Side-chain substitutions in an antibody Fv against a putative Fis-like DNA-binding protein

Target, a putative Fis-like DNA-binding protein from Gammaproteobacteria: MKHPVTTGQESSAETQTLRDSVELAMNNYFEHLDGQDVNEVYQMVMSEVEAPLLEVVMRYTRDNQTKASQVLGLNRGTLRKKLKQYGLL

Starting Fv, numbered sequentially along each chain: VH: EVQLVESGGGLIQPGGSLRLSCAASGLDILIQQMHWVRQAPGKGLEWVSVLHPLLTTGYADSVKGRFTISRNNSKNTLYLQMNSLRAEDTAIYYCARGGTFGLNSWGQGTLVTVSS VL: DIQMTQSPSSVSASVGDRVTITCRASQGISSYLAWYQQKPGKAPQLLIYAADFLASGVPPRFSGSGSGTDFTLTITSLQPEDFASYYCQQLYDSTSSTFGGGTKVEIK

Computed backbone of the complex, before any changes:
């Protein structure tokens, strides 16, 4: 299945790992700052991983928050907070 | 409650420039995928641009090279810098928040009129 | 760019009718498709996400179906508040999105 990854690099072959994708995106981010302030990088990166994780798991569980919390290993309160944070609730 | 409020629209001559703002509340734009969408009078929706949290951007071909999406995280505000404006850029411009599955929060829009 | 061909461009219908709107993508987009409702003078509102999930607060008379290239929005019993314009949007490409041309649902 081919879904473009667009965090500043072209999606390549299916052999690219999540680890590789994050490394590539971060190298590209730092190379293209061009004098912009660098702050809150942790939040930005974690949200770019966390948002699609939540989207896919919620779809997989047909929006069943109890099942989704079990799949993710999060308690329901934590899951609901994260879903709200990303506009998925 | 999430709110997105666009501003900065107005009447401008062809070739002019304009900057739109989208003030957000009830969400933190730092972690959001943010979009601009426009609608010419009596016409359908046209996607314009996206900004991802790591500052990756996308633009519709019709605006590429003329429009720039950006944000100011401390003001929780999204921007659209529009240069070299043309009559066909006349539209209501909406900002929206969403992700891979849809745009789930929309502003009410701001009107941009490009006319001689 | 992924082109979205939406049909019909308009439909006249009566309260209680079943209405079907289709979108066809120029390439496979899996289930990365949303449907929006827009009433005159208002911003669009998300109706269906991920091809077949109802957005919060959307009545069950609305349903979405499809995957790949062919997608359908169905209203099973049209109500007075459903007279509006409807748009599909592909979200498969995260740096280049497109809307369908729209479908205006009008009272017969």
């Amino acid at each position: 299945m081919k879904h473009p990854v667009t965090t500043g690099q072209e999606s390549s072959a299916e052999t690219q790992t999540l680890r590789d994708s994050v490394e590539l995106a971060m190298n590209n981010y730092f190379e293209h700052l061009d004098g912009q302030d660098v702050n809150e990088v942790y939040q930005m990166v974690m949200s770019e991983v966390e948002a699609p994780l939540l989207e896919v798991v919620m779809r997989y569980t047909r929006d069943n928050q109890t099942k989704a919390s079990q799949v993710l290993g999060l308690n329901r309160g934590t899951l609901r907070k994260k879903l709200k944070q990303y506009g998925l609730l | 409650e999430v709110q997105l409020v666009e501003s900065g629209g107005g009447l401008i001559q062809p070739g002019g420039s304009l900057r739109l703002s989208c003030a957000a509340s009830g969400l933190d734009i730092l972690i959001q995928q943010m979009h601009w969408v426009r609608q010419a009078p009596g016409k359908g929706l046209e996607w314009v641009s996206v900004l991802h949290p790591l500052l990756t951007t996308g633009y519709a071909d019709s605006v590429k090279g003329r429009f720039t999406i950006s944000r100011n995280n401390s003001k929780n505000t999204l921007y659209l810098q529009m240069n070299s404006l043309r009559a066909e850029d006349t539209a209501i411009y909406y900002c929206a928040r969403g992700g891979t599955f849809g745009l789930n929060s929309w502003g009410q829009g701001t009107l941009v009129t490009v006319s001689s | 760019d992924i082109q979205m061909t939406q049909s019909p461009s308009s439909v006249s219908a009566s309260v209680g009718d079943r209405v079907t709107i289709t979108c066809r993508a120029s390439q496979g987009i899996s289930s990365y498709l949303a449907w929006y409702q827009q009433k005159p003078g208002k911003a669009p509102q998300l109706l269906i996400y991920a091809a077949d999930f109802l957005a919060s607060g959307v009545p069950p008379r609305f349903s979405g179906s499809g995957s790949g290239t062919d997608f359908t929005l169905t209203i099973t019993s049209l109500q007075p508040e459903d007279f509006a314009s409807y748009y599909c949007q592909q979200l498969y490409d995260s740096t280049s999105s497109t809307f369908g041309g729209g479908t205006k649902v009008e009272i017969k």

All structures and binding outcomes here are predictions drawn from modeled interfaces, and none was measured.

1. Heavy-chain Pro53→Tyr, combined with light-chain Tyr92→Glu, was predicted to bind far worse than the starting design. Pro53 had rested against target Glu48, while Tyr92 had lain against target Lys2 and hydrogen-bonded through its backbone to target His3. The variant had no reliable pose, so its contacts could not be read. Replacing a compact proline with a large aromatic ring may have disturbed CDR-H2, but either substitution could have been responsible.

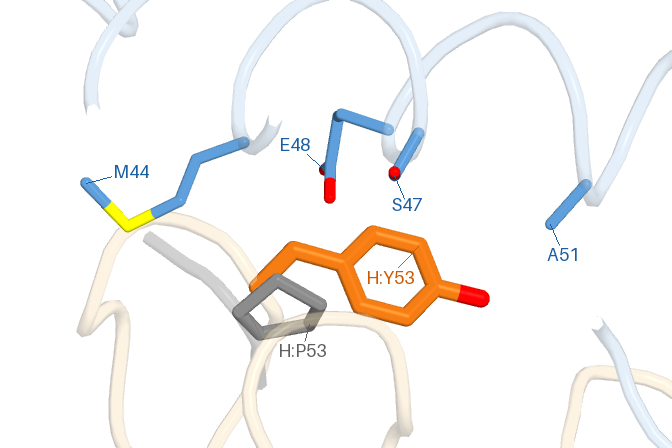
Heavy-chain Pro53→Tyr near target Met44, Ser47, Glu48 and Ala51, with the old side chain in gray, the new one in orange and target residues in blue. The close-ups each come from a single predicted structure, whose polar contacts are dashed; the description keeps to bonds found in a majority of the models.

2. Heavy-chain Leu54→Val/Thr100→Ile came out far ahead in the prediction and became the current lead. In CDR-H2, the shorter valine kept contact with target Tyr29, Met44, Val45 and Glu48 but no longer reached Met26. In CDR-H3, isoleucine gave up threonine's side-chain hydrogen bond to target Glu55, kept the backbone bond, and packed against target Pro52 and Glu55. This added nonpolar contact is a plausible source of the gain, although the substitutions were not tested separately.

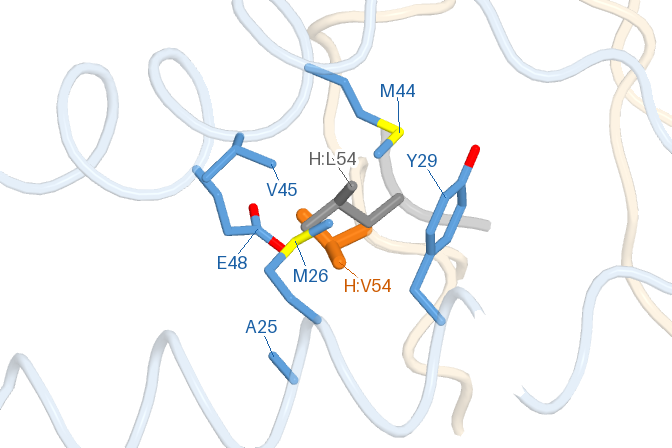
Heavy-chain Leu54→Val among target Ala25, Met26, Tyr29, Met44, Val45 and Glu48.

3. Light-chain Tyr49→Arg/Asp52→Arg was predicted to be very harmful. In the current lead, framework Tyr49 hydrogen-bonded to target Asp63, and Asp52 of CDR-L2 formed a salt bridge with target Arg62. The model could not place the variant with confidence. Repulsion is a reasonable explanation, since the substitutions removed an acid and added positive charge near target Arg59 and Arg62.

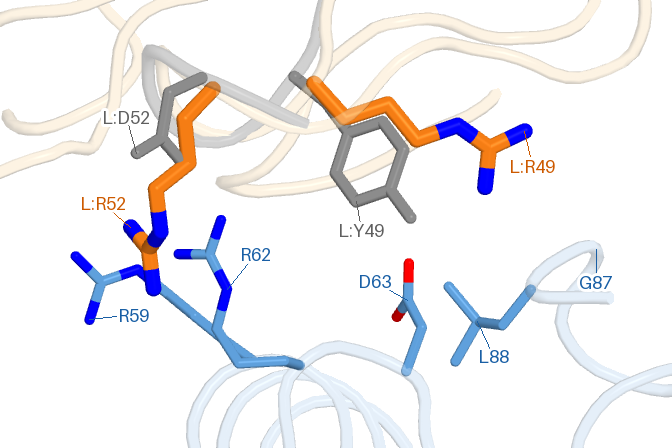
Light-chain Asp52→Arg/Tyr49→Arg, laid onto the earlier design's pose, with target Arg59, Arg62, Asp63, Gly87 and Leu88.

4. With heavy-chain Leu55→Glu/Gly102→Arg, the Fv was more likely to bind, by the model, and both substitutions were carried forward. The new glutamate lay against target Tyr29, as leucine had. Gly102 had made no consistent contact, and the arginine only grazed target Glu55 and Leu88. A positive charge near that target acid may have helped, but the contacts gave no clear explanation.

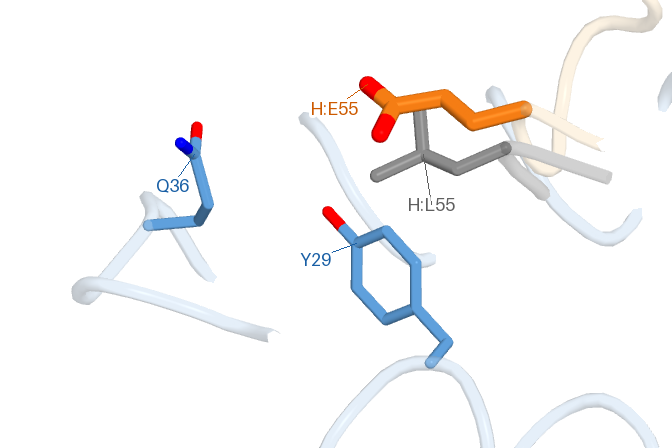
Heavy-chain Leu55→Glu beside target Tyr29 and Gln36.

5. Heavy-chain Pro53→Val, paired with light-chain Tyr32→Pro, fell far behind the current lead in the prediction. Pro53 had contacted target Glu48, whereas Tyr32 had no persistent target contact in this lead. No dependable pose emerged. Proline restricts the backbone, so removing it from CDR-H2 or introducing it into CDR-L1 could have altered a loop's shape.

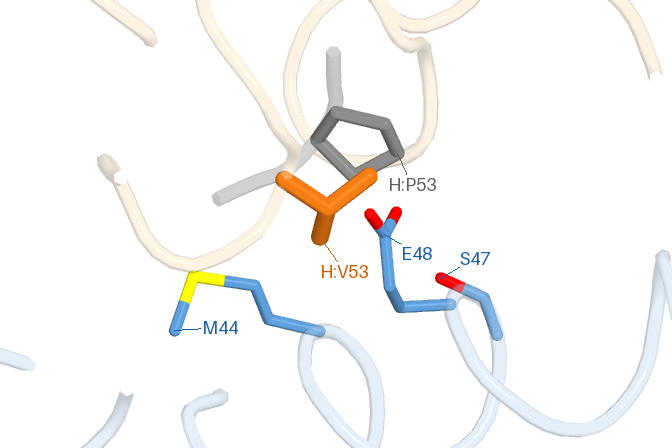
Heavy-chain Pro53→Val near target Met44, Ser47 and Glu48.

6. The variant with heavy-chain Phe101→Trp and light-chain Phe53→Ala was predicted to bind worse. Tryptophan preserved the packing against target Glu55 and Arg59 and added a hydrogen bond to the backbone of that glutamate. Alanine, however, lost the contacts that Phe53 had made with target Arg59, Arg62 and Asp63. Around target Arg59, light-chain Ala50 gained packing and Asp52 a salt bridge, while Ser31 lost its hydrogen bond. The missing CDR-L2 ring probably outweighed the gains, though tryptophan may also have carried a cost.

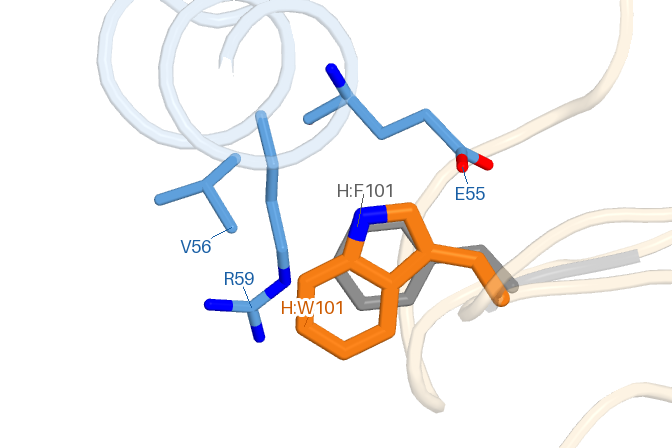
Heavy-chain Phe101→Trp beside target Glu55, Val56 and Arg59.

7. Heavy-chain Gly99→Ala, together with light-chain Asp93→Asn, was predicted to be harmless but no improvement, and the current lead was kept. Glycine had only brushed target Glu55, and alanine brushed target Glu55 and Leu88. Neither residue at light-chain position 93 held a lasting contact. Heavy-chain Phe101 gained a backbone hydrogen bond to target Glu55, but these modest changes at peripheral positions evidently mattered little overall.

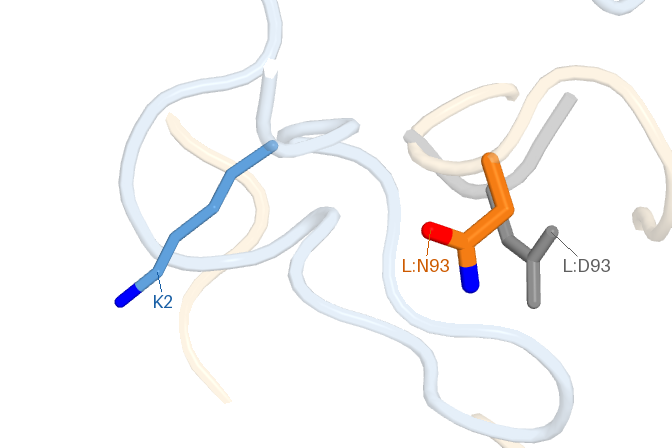
Light-chain Asp93→Asn near target Lys2.

8. Heavy-chain Phe101→His/Arg102→Val made the Fv far less likely to bind, by the model. Phe101 had lain against target Glu55 and Arg59, with Arg102 at the fringe of target Glu55 and Leu88. The variant's placement was too uncertain to assign contacts. The smaller, more polar histidine may have covered this helical surface poorly, and the loss of arginine's charge may have contributed.

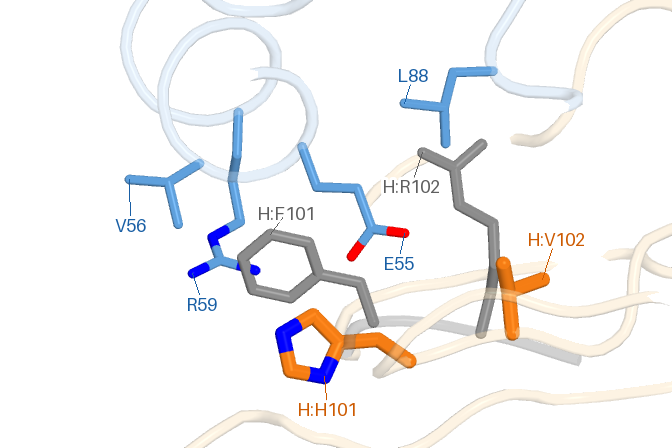
Heavy-chain Phe101→His/Arg102→Val with target Glu55, Val56, Arg59 and Leu88.

9. Heavy-chain Leu30→Asn/Pro53→Val with light-chain Tyr49→Lys came out behind in the prediction. Asparagine lost the packing that Leu30 of CDR-H1 had made on target Glu40, Gln43 and Met44. Lysine, despite its complementary charge, scarcely reached target Asp63, tyrosine's former hydrogen-bond partner. Val53 packed against target Met44 and Glu48 and formed a backbone hydrogen bond to the latter, so valine there was compatible with a defined pose. Contacts gained elsewhere, including a hydrogen bond from heavy-chain Arg102 to the target Gly87 backbone, apparently did not offset the losses.

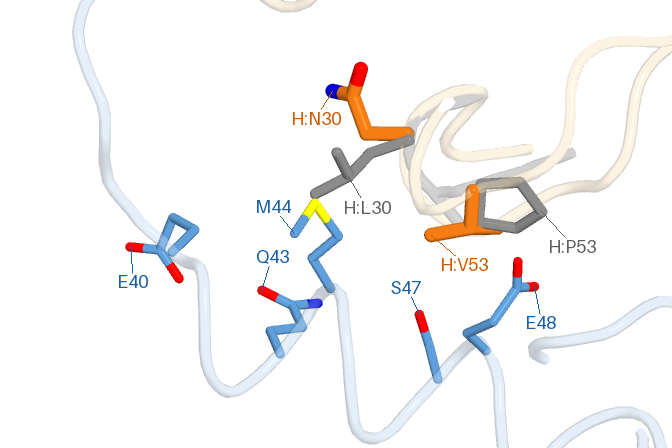
Heavy-chain Pro53→Val/Leu30→Asn with target Glu40, Gln43, Met44, Ser47 and Glu48.

10. Heavy-chain Gln32→Val/Glu55→Leu was predicted to be harmful. Gln32 of CDR-H1 had hydrogen-bonded to the backbone of target Gln85; valine has no polar side-chain group and made only glancing contact with target Tyr86. The restored Leu55 met target Tyr29 just as glutamate had. The lost hydrogen bond was the clearest change, although reversing the earlier glutamate substitution may also have mattered.

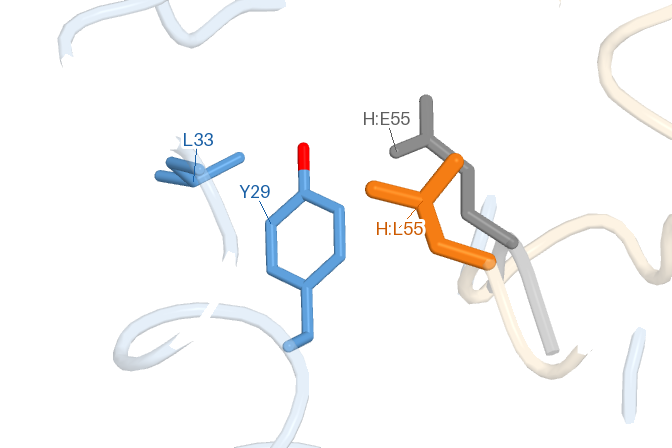
Heavy-chain Glu55→Leu beside target Tyr29 and Leu33.

11. The model judged heavy-chain Gln32→Glu/Val54→Ile/Asn104→Gln less likely to bind than the current lead. Isoleucine extended valine's packing to target Ala25 and Met26 but lacked the backbone hydrogen bond that Val54 made to target Glu48 in this lead. Gln104 retained asparagine's bond to the target Gly87 backbone. Glu32 lost the bond to target Gln85, plausibly because a carboxylate, unlike an amide, cannot donate to a backbone carbonyl. The missing bonds seemed to outweigh the wider packing and new contacts with target Lys2 and His3.

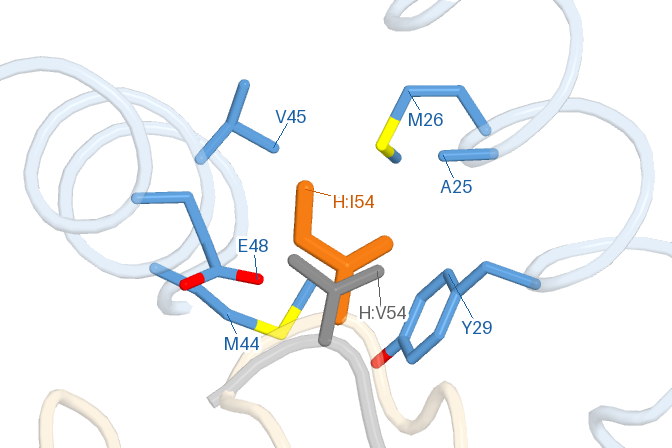
Heavy-chain Val54→Ile among target Ala25, Met26, Tyr29, Met44, Val45 and Glu48.

12. Heavy-chain Val54→Trp with light-chain Phe53→Asp/Asp93→Trp was predicted to bind much worse, and no trustworthy pose was found. Val54 had occupied a largely hydrophobic site formed by target Tyr29, Met44, Val45 and Glu48, which may have been too small for tryptophan. Aspartate also removed the ring that had covered target Arg59, Arg62 and Asp63. Asp93 had no regular contact to lose, but the individual effects could not be separated.

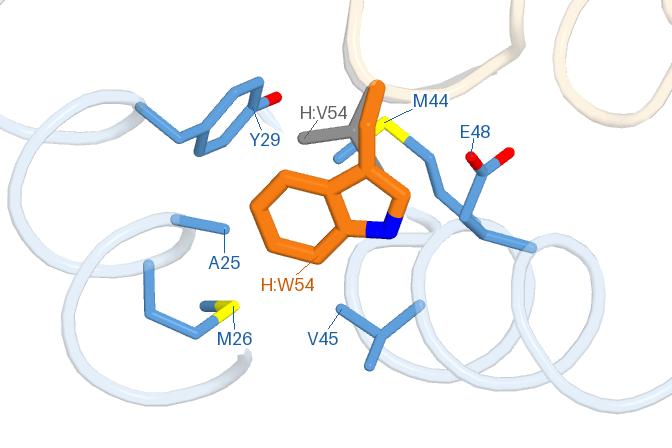
Heavy-chain Val54→Trp among target Ala25, Met26, Tyr29, Met44, Val45 and Glu48.

13. A large predicted loss followed heavy-chain Pro53→Leu/Arg102→Pro. The original residues had packed on target Glu48 and grazed target Glu55 and Leu88, respectively, and the variant could not be positioned reliably. Leucine may have crowded the target helix, or the new proline may have distorted CDR-H3 beside the contact residues Ile100 and Phe101.

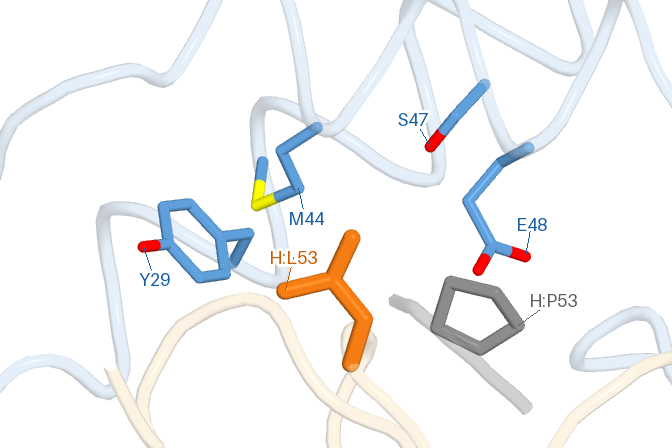
Heavy-chain Pro53→Leu near target Tyr29, Met44, Ser47 and Glu48.

14. Heavy-chain Asp28→Trp/Phe101→Ile was predicted to be strongly harmful. Tryptophan packed against target Glu40 and Gln43, where aspartate had only skimmed Gln43. Ile101 kept contact with target Arg59 but lost target Glu55, and light-chain Ser31 lost its hydrogen bond to that arginine. This suggested that a branched aliphatic side chain could not span the helix as a flat ring did, and that extra packing by CDR-H1 was no replacement.

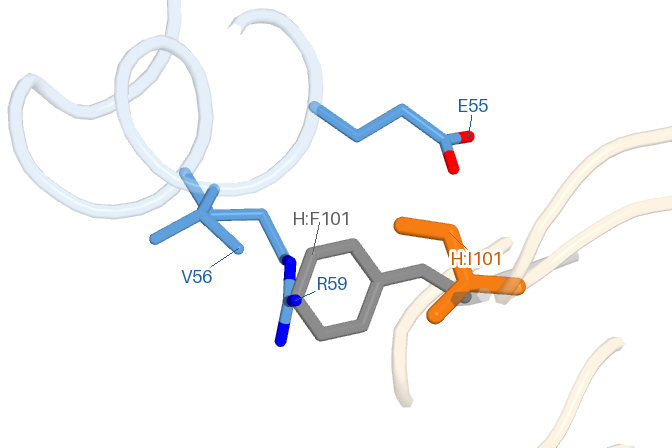
Heavy-chain Phe101→Ile beside target Glu55, Val56 and Arg59.

15. Heavy-chain Gln32→Asn/Val54→Leu with light-chain Ser31→Ala was predicted to bind better and became the current lead. The shorter amide of Asn32 preserved the hydrogen bond to the target Gln85 backbone. Leu54 added target Ala25 and Met26 to valine's contacts while, unlike isoleucine, keeping the backbone bond to target Glu48. Ala31 gave up serine's hydrogen bond to target Arg59. Elsewhere, heavy-chain Glu55 gained packing on target Met44, heavy-chain Arg97 on target Tyr86, and light-chain Tyr92 on target Lys2. Fuller packing with the heavy-chain hydrogen bonds intact may explain the gain.

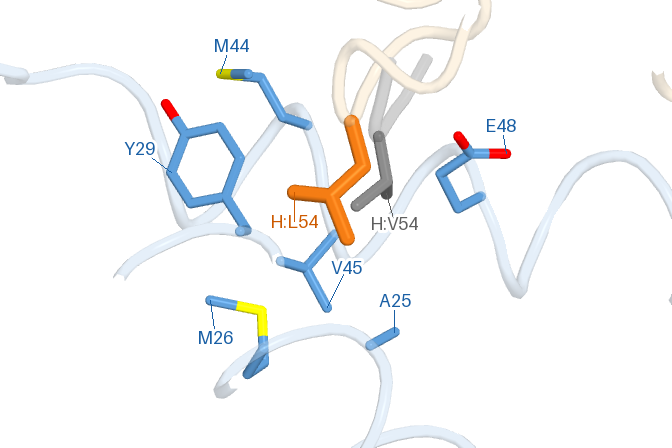
Heavy-chain Val54→Leu among target Ala25, Met26, Tyr29, Met44, Val45 and Glu48.

16. Heavy-chain Phe101→Ile with light-chain Asp52→Ile/Phe53→Arg came out far behind in the prediction. Ile101 again touched target Arg59 without reaching target Glu55, and Ile52 lost the salt bridge to target Arg62. Arg53 packed on target Arg59 and hydrogen-bonded to its backbone, but it lost phenylalanine's packing on target Arg62 and Asp63 and brought a like charge close to Arg62. Light-chain Tyr92 shifted from target Lys2 to Pro4. Reduced aromatic contact and poorer charge matching probably both contributed.

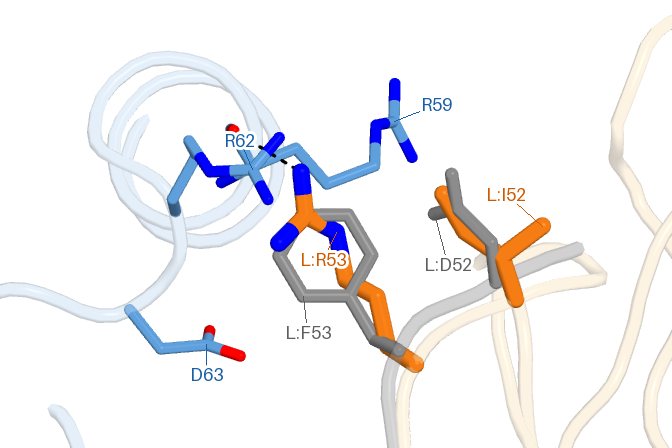
Light-chain Phe53→Arg/Asp52→Ile with target Arg59, Arg62 and Asp63.

The best design overall was variant 15, which had a confidently modeled interface and was predicted to bind far better than the start. It differed by heavy-chain Gln32→Asn/Leu55→Glu/Thr100→Ile/Gly102→Arg and light-chain Ser31→Ala, with heavy-chain position 54 restored to leucine.

Final Fv: VH: EVQLVESGGGLIQPGGSLRLSCAASGLDILINQMHWVRQAPGKGLEWVSVLHPLETTGYADSVKGRFTISRNNSKNTLYLQMNSLRAEDTAIYYCARGGIFRLNSWGQGTLVTVSS VL: DIQMTQSPSSVSASVGDRVTITCRASQGISAYLAWYQQKPGKAPQLLIYAADFLASGVPPRFSGSGSGTDFTLTITSLQPEDFASYYCQQLYDSTSSTFGGGTKVEIK

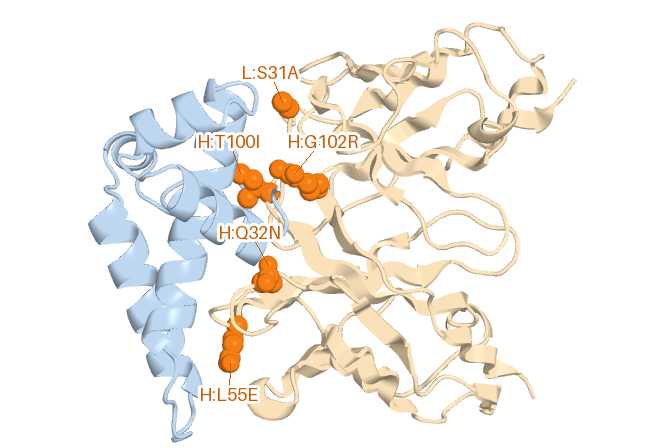
The whole final complex, with the target in pale blue, the binder in pale orange and side chains that differ from the start as orange spheres.

Because substitutions were always made in groups, the preferences at single positions are inferences. The predictions favor medium-sized aliphatic side chains against the target's helices: heavy-chain Leu54 in the site lined by target Ala25, Met26, Tyr29, Met44 and Val45, heavy-chain Leu30 and Ile31 on the surface around target Met44 and Tyr86, and heavy-chain Ile100 against target Pro52. They favor keeping heavy-chain Pro53 beside target Glu48, and phenylalanine at heavy-chain 101 and light-chain 53 around target Arg59.

For polar contacts, they favor amides at heavy-chain 32 and 104 to meet the backbone of target Gln85 and Gly87, light-chain Asp52 opposite target Arg62, and light-chain Tyr49 beside target Asp63. The changes to avoid, by the model, are added positive charge facing the target's arginines, loss of the rings that cover them, loss of the amide at heavy-chain 32, large aromatics at heavy-chain 53 or 54, and new prolines in the contacting loops.